The target is a response regulatory domain-containing protein from the Bacteroidota/Chlorobiota group.

Target sequence: MKQVQILLVEDNEGDILLTMEALEEAKIINKISVVRDGKKAMEFLMKEGEYKNETTPDLILLDINLPRKNGHEVLKFIKQEESLKQIPVIMLTTSSSENDILSSYKNYANCFITKPVDMDDFIKVVTEIESFFVSIVRLPPNKN

Starting minibinder sequence: NKEVIKTVFREIKKQKKKLKEAEENLGEDEVDDQNFLLKFRAKGTTFYIVAPAKDLRKLMAEDVEEKIITDFGGNLTLEQAAIYLWLIYFSLN

Predicted starting complex, target first:
């Protein structure tokens, strides 16, 4: 059974802890990697420097409210890279203002979830993404 | 399950109506890059899908309902349906 690898881009220690505890309860998640700013996220995804031996994540959870680098800039980088643009990115936000969300990056559809995230619902979403990702993307079937 | 699917389609139809009204007022070319917001709220969590008009036009309401029922057996929460919609019709290029 293929296990899900997640990259969490988040600088808030409380949010990191809560997110990791909830994700670790889901037995299909193999690895959760955490980076705390957008530059480290880009280095991780491009396997540069200290991240040269890392694997490409199956899902990216990306906080908009990163210090120094805007999460939208990281999202734009991901979607412009041919090797990365197929990775689903879910944006995490504290904003409930529809105008702020509407004024975000316009080149492609974006999914936003308000924090705090209900961990039970979040785990169900992550589980179903793995289950449907193979059939939805129409990947060639492996020999199991 | 039927209520979740009805909520998803209601929001899609609402945003398509706004798109048509904007096209009538501004012309199709002026609207192509305007953002539209699909909002799904459950249990204190809000999911937003923000899409430009060109992506919203890709939504196929009739086929989406049958595919969701087939893929999930009608057991989706609203949150799962919103993310599934995003994955199928907006994110997967």
């Amino acid at each position: 059974m293929k296990q899900v690898q997640i990259l969490l881009v988040e600088d808030n220690e409380g949010d990191i802890l809560l997110t990791m505890e909830a994700l670790e309860e889901a037995k299909i998640i193999n690895k959760i990697s955490v980076v705390r700013d957008g530059k480290k996220a880009m280095e991780f995804l491009m396997k540069e420097g200290e991240y040269k031996n890392e694997t490409t994540p199956d899902l990216i959870l990306l906080d908009i409210n990163l210090p120094r680098k805007n999460g939208h800039e990281v999202l734009k980088f991901i979607k412009q890279e041919e090797s990365l643009k197929q990775i689903p990115v879910i944006m995490l936000t504290t904003s409930s203002s529809e105008n702020d969300i509407l004024s975000s990056y316009k080149n492609y559809a974006n999914c936003f979830i308000t924090k705090p995230v209900d961990m039970d619902d979040f785990i169900k979403v992550v589980t179903e993404i793995e289950s449907f990702f193979v059939s939805i993307v129409r990947l060639p079937p492996n020999k199991n | 399950n039927k209520e979740v699917i009805k909520t998803v389609f209601r929001e899609i139809k609402k945003q398509k109506k706004k798109l048509k009204e904007a096209e009538e007022n501004l012309g199709e070319d002026e609207v192509d890059d305007q953002n539209f917001l699909l909002k799904f709220r459950a249990k204190g969590t809000t999911f937003y899908i923000v899409a430009p008009a060109k992506d919203l036009r890709k939504l196929m309401a009739e086929d989406v309902e049958e595919k969701i029922i087939t893929d999930f057996g009608g057991n989706l929460t609203l949150e799962q349906a919103a993310i599934y919609l995003w994955l199928i019709y907006f994110s997967l290029n």

All structures and binding outcomes described here were predicted computationally, not measured.

In the first step, W86V appeared to leave the modelled binder worse at binding the target. W86, on binder helix 5, had rested against target P88, V89, I90, N110 and C111. With valine, no reliable binding pose emerged, suggesting that it was too small to cover this patch. W86 was kept.

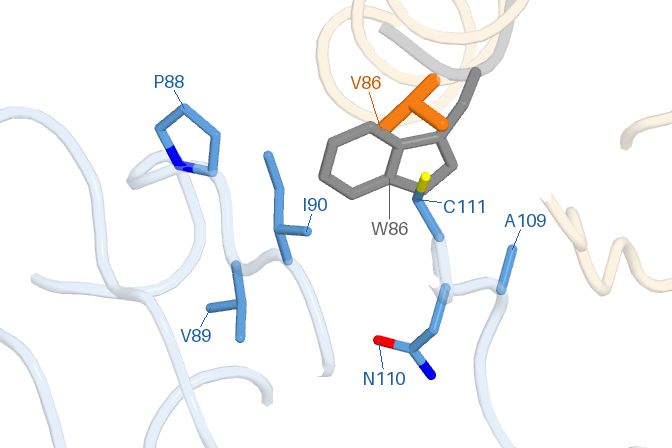
W86V beside target P88, I90, N110 and C111, with the old side chain gray, the new one orange and target residues blue. Only one of the repeated predictions is pictured each time, with dashes for its possible hydrogen bonds; the discussion ignores those that don't recur across predictions.

Y48H and F72I together were predicted to make the binder stick less tightly. Y48 on strand 2 had contacted target I101 and F112, while F72 on helix 4 had met target E128. The variant could not be placed with confidence, and neither mutation could be blamed alone. Both were dropped.

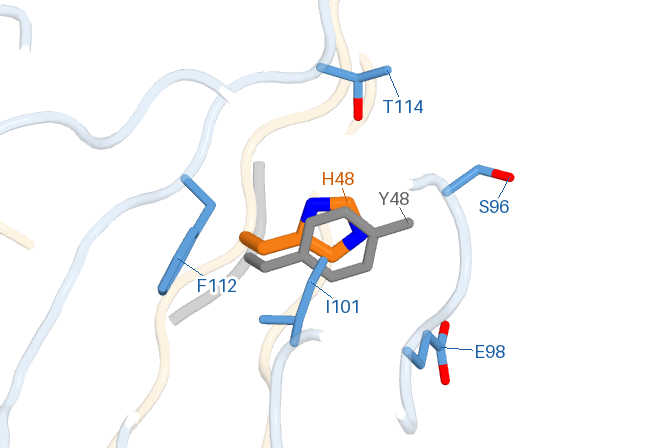
Y48H near target I101, F112 and T114.

For E79T, predicted affinity rose sharply, making this the best design so far. E79 on helix 5 had sat near target D121, another negative charge. Threonine instead lay against target E128 and hydrogen-bonded to it, while binder T45 gained hydrogen bonds to target T114 and contact with P116. Relief of charge repulsion probably let the binder settle better.

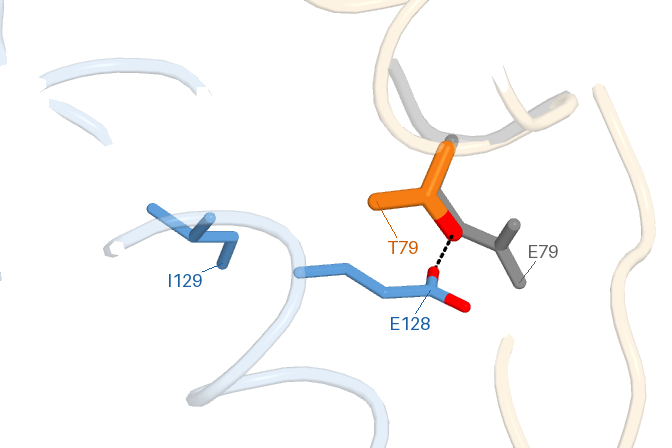
E79T near target E128 and I129, with the old binder overlaid on the new pose.

With Y84I, the modelled binder held the target less firmly, so Y84 stayed. Both residues at this helix 5 position touched target F132, but the pose moved and binder T45 lost its hold on target T114 and P116. An aromatic ring may have seated the helix better against F132.

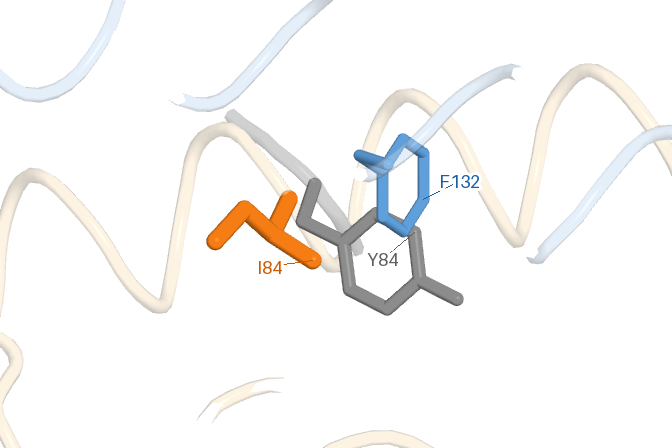
Y84I beside target F132, with the old binder overlaid on the new pose.

F47W with L76I appeared to worsen binding in the model, and the pair was discarded. On strand 2, tryptophan reached beyond target I113 to I90, C111 and V125. However, binder loop position 76 let go of target F132, and binder T45 again lost T114 and P116. The wider reach apparently did not repay these losses, though the mutations were not tested separately.

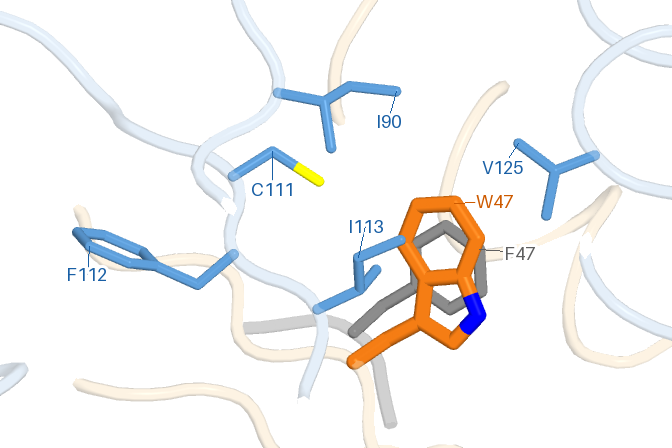
F47W among target I90, C111, I113 and V125.

F47V was predicted to make the binder stick far more tightly, and was carried forward alongside E79T. Valine kept the contact with target I113. Binder K43 gained a salt bridge to target D121, and binder Y48 and P52 reached target T114 and A109, although binder N35 lost its hydrogen bond to target L102. Valine is small and favors strands, which may have helped strand 2 fit along the target's strand.

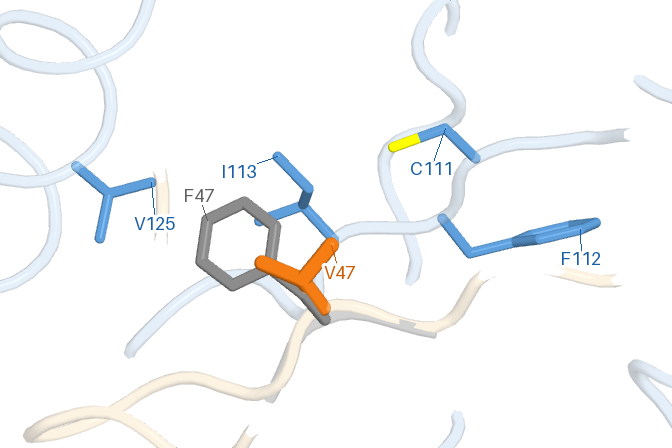
F47V near target C111, F112, I113 and V125.

For D55K, computed affinity rose over the best design so far, and the mutation was retained. Neither residue at this helix 3 position made a lasting target contact, and binder F90 lost its contact with target A109. The contacts did not explain the gain.

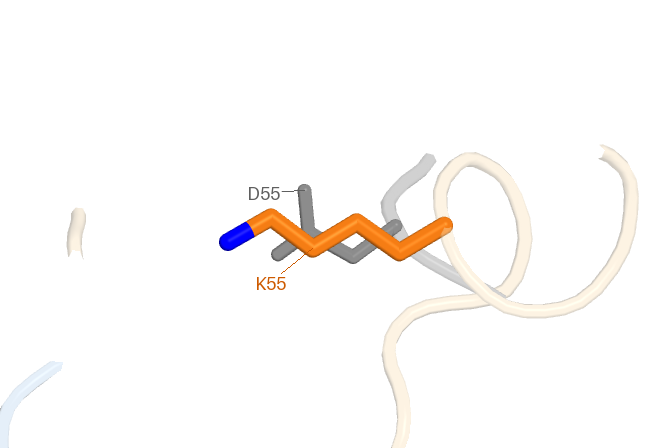
D55K, with no target residue near enough to draw.

With K67Y and Q80R, the modelled binder held the target far less firmly, and both were dropped. Position 67 on helix 4 had no stable target contact before or after. Q80 on helix 5 had hydrogen-bonded to target S131 and the E128 backbone while resting on E128 and F132. Arginine only leaned on E128, and binder K43 and T45 lost their polar links to target D121 and T114. This pointed toward Q80R without isolating it.

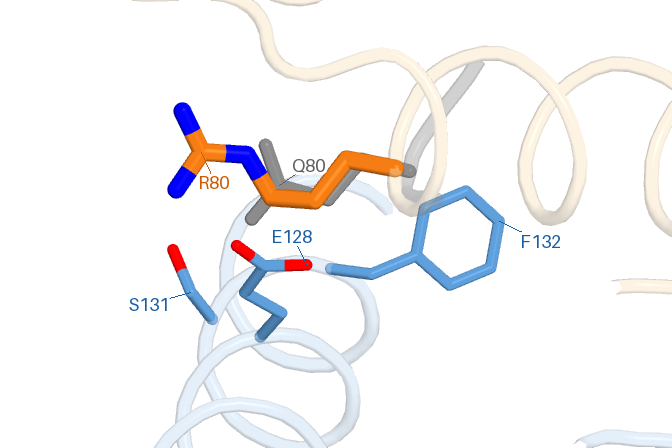
Q80R beside target E128, S131 and F132.

In the next step, S91Q appeared to leave predicted binding no better or worse. S91 on helix 5 had only grazed target K79 and N110, whereas glutamine hydrogen-bonded to K79 and the backbone of target K85 and I87. These bonds may simply have replaced bonds to water. S91 stayed.

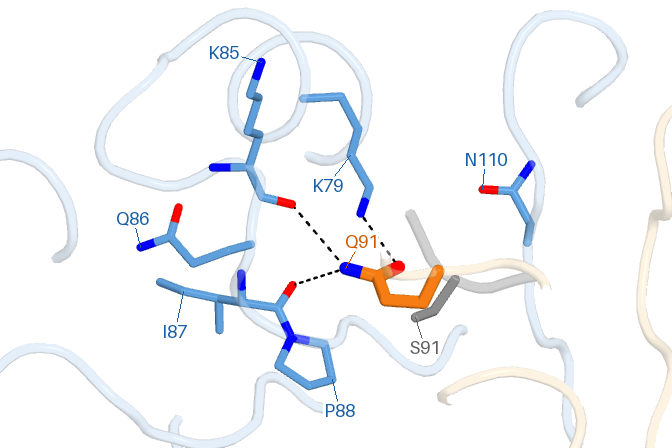
S91Q near target K79, K85, I87 and N110.

W86I was predicted to make the binder stick less tightly, and was not kept. Isoleucine touched target A109, N110 and C111, but gave up P88, V89, I90 and a hydrogen bond to N110. As with valine, a small branched side chain seemed a poor substitute for a broad ring.

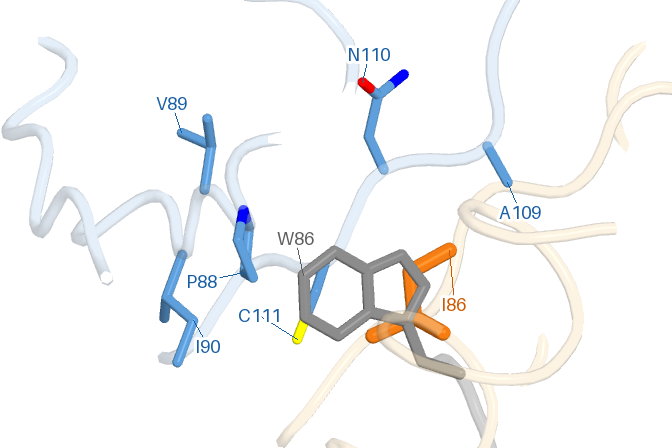
W86I beside target P88, I90, A109, N110 and C111.

For Q80G, computed affinity fell, so Q80 remained. Glycine lost the hydrogen bonds to target E128 and S131 and only brushed F132. The salt bridge from binder K43 to target D121 also disappeared. The missing side chain was a likely cause, though glycine can also destabilize a helix.

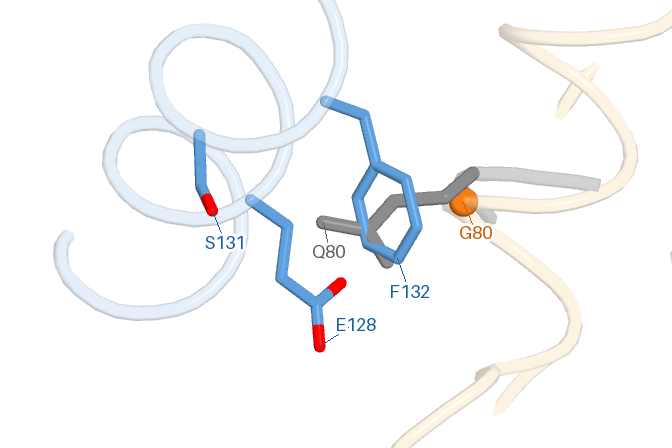
Q80G near target E128, S131 and F132.

With Y89I and F90Q, the modelled binder held the target more firmly, becoming the best design so far. On helix 5, Y89 had lacked a stable target contact, and the F90 backbone had hydrogen-bonded to target N110. Both replacements merely skimmed target A109. Binder W86 gained a hydrogen bond to the A109 backbone, and binder P52 and D71 reached target Y108 and L139. The benefit may have been indirect, and could not be assigned to either mutation.

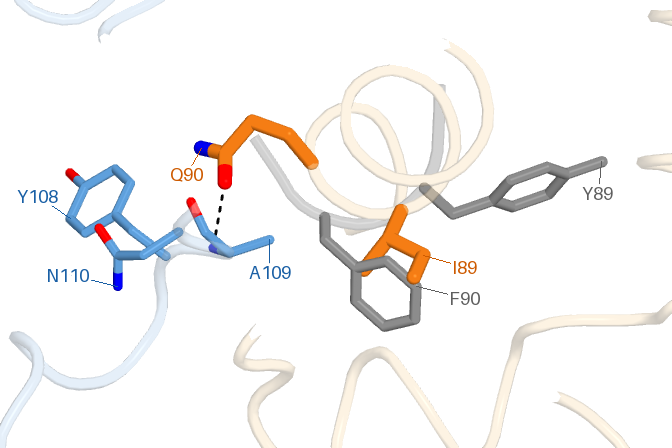
Y89I and F90Q near target Y108, A109 and N110.

I83L with W86F appeared to leave modelled binding about the same, and neither was adopted. On helix 5, leucine kept target I129 and F132 but traded I113 and F133 for I90. Phenylalanine touched only target A109, N110 and C111, as isoleucine had at position 86. Its ring may have suited the patch better, or L83 may have compensated.

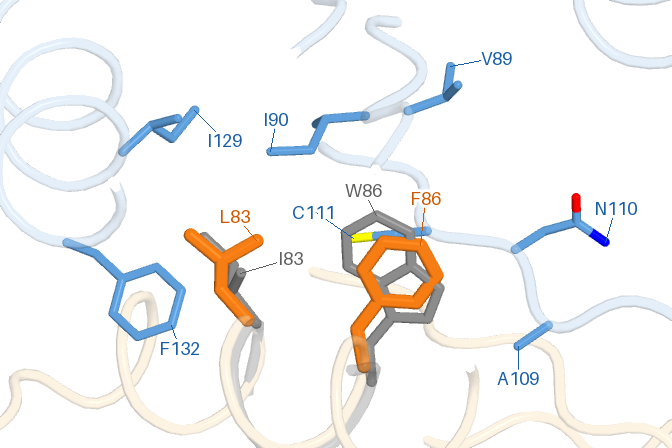
I83L and W86F among target I90, A109, N110, C111, I129 and F132.

K43V and I83M were predicted to make the binder stick much as before, and were set aside. Valine at loop position 43 lost the salt bridge to target D121, and methionine kept only target I129 and F132. New contacts from binder Y48 and F72 to target T114 and I136 may have offset the losses.

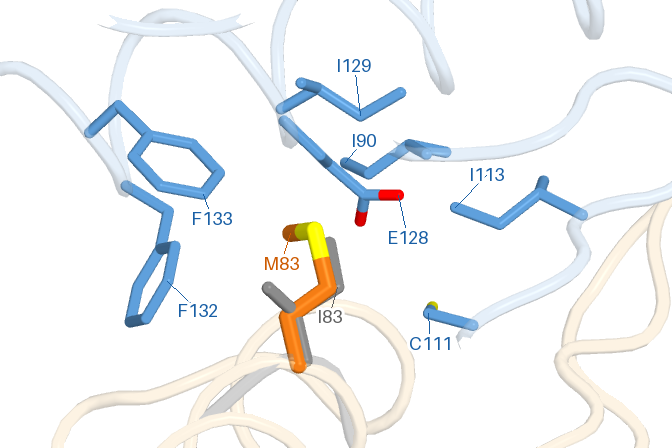
I83M among target I113, I129, F132 and F133.

For Y48N, predicted affinity stayed about level with the best design so far, and Y48 was kept. Asparagine no longer lay against target F112, but preserved the backbone hydrogen bond to it and the contact with target I101. In this design, strand pairing seemed to matter more than the ring.

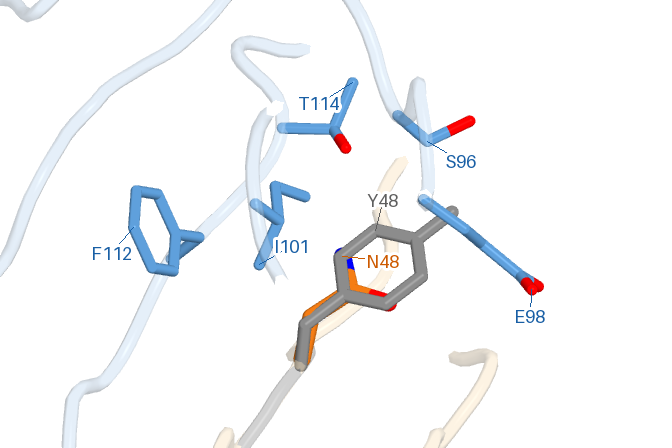
Y48N near target I101, F112 and T114.

With Q80Y, the modelled binder held the target less firmly, and the mutation was dropped. Tyrosine rested on target F132 but made no hydrogen bond to E128 or S131, and binder D71 and F72 lost target L139 and F132. Aromatic bulk apparently could not replace glutamine's polar contacts.

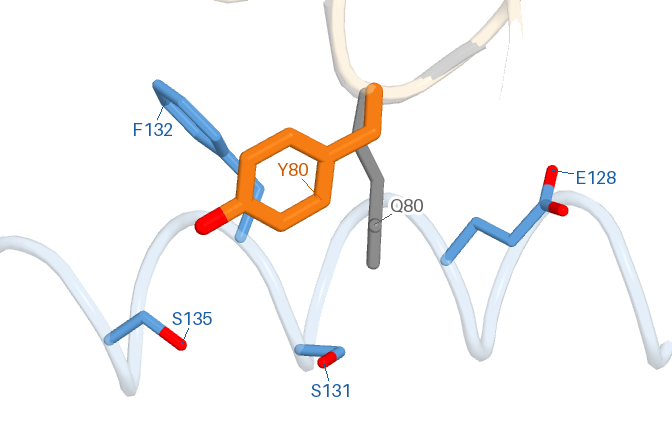
Q80Y beside target E128, S131, F132 and S135.

The best design overall carried F47V, D55K, E79T, Y89I and F90Q, and was predicted to bind far better than the start, with a confidently modelled interface.

Final sequence: NKEVIKTVFREIKKQKKKLKEAEENLGEDEVDDQNFLLKFRAKGTTVYIVAPAKKLRKLMAEDVEEKIITDFGGNLTLTQAAIYLWLIIQSLN

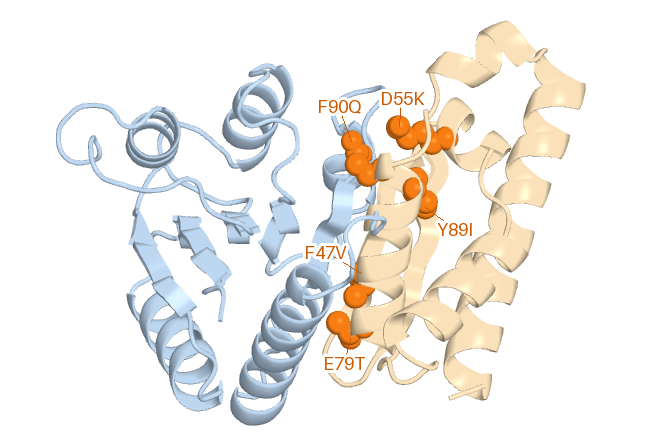
The final complex, with the target pale blue, the binder pale orange and side chains that differ from the start as orange spheres.

The predictions favored a binder whose strand 2 paired, through the backbone of T46, Y48 and V50, with target T114, F112 and N110. Compact valine did best at position 47, while position 48 tolerated asparagine. Binder K39 and K43 complemented target E98 and D121, although K43 was replaceable alongside I83M.

On helix 5, the predictions favored neutral threonine at 79, hydrogen-bonding glutamine at 80, an aliphatic side chain at 83 against target I129 and F132, and aromatic rings at 84 and 86. Lysine at 55 and the I89 and Q90 pair also helped, despite little direct contact. They argued against a negative charge near target D121, bulky rings at 47, small branched residues at 84 or 86, and replacements at 80 that gave up the hydrogen bonds to target E128 and S131.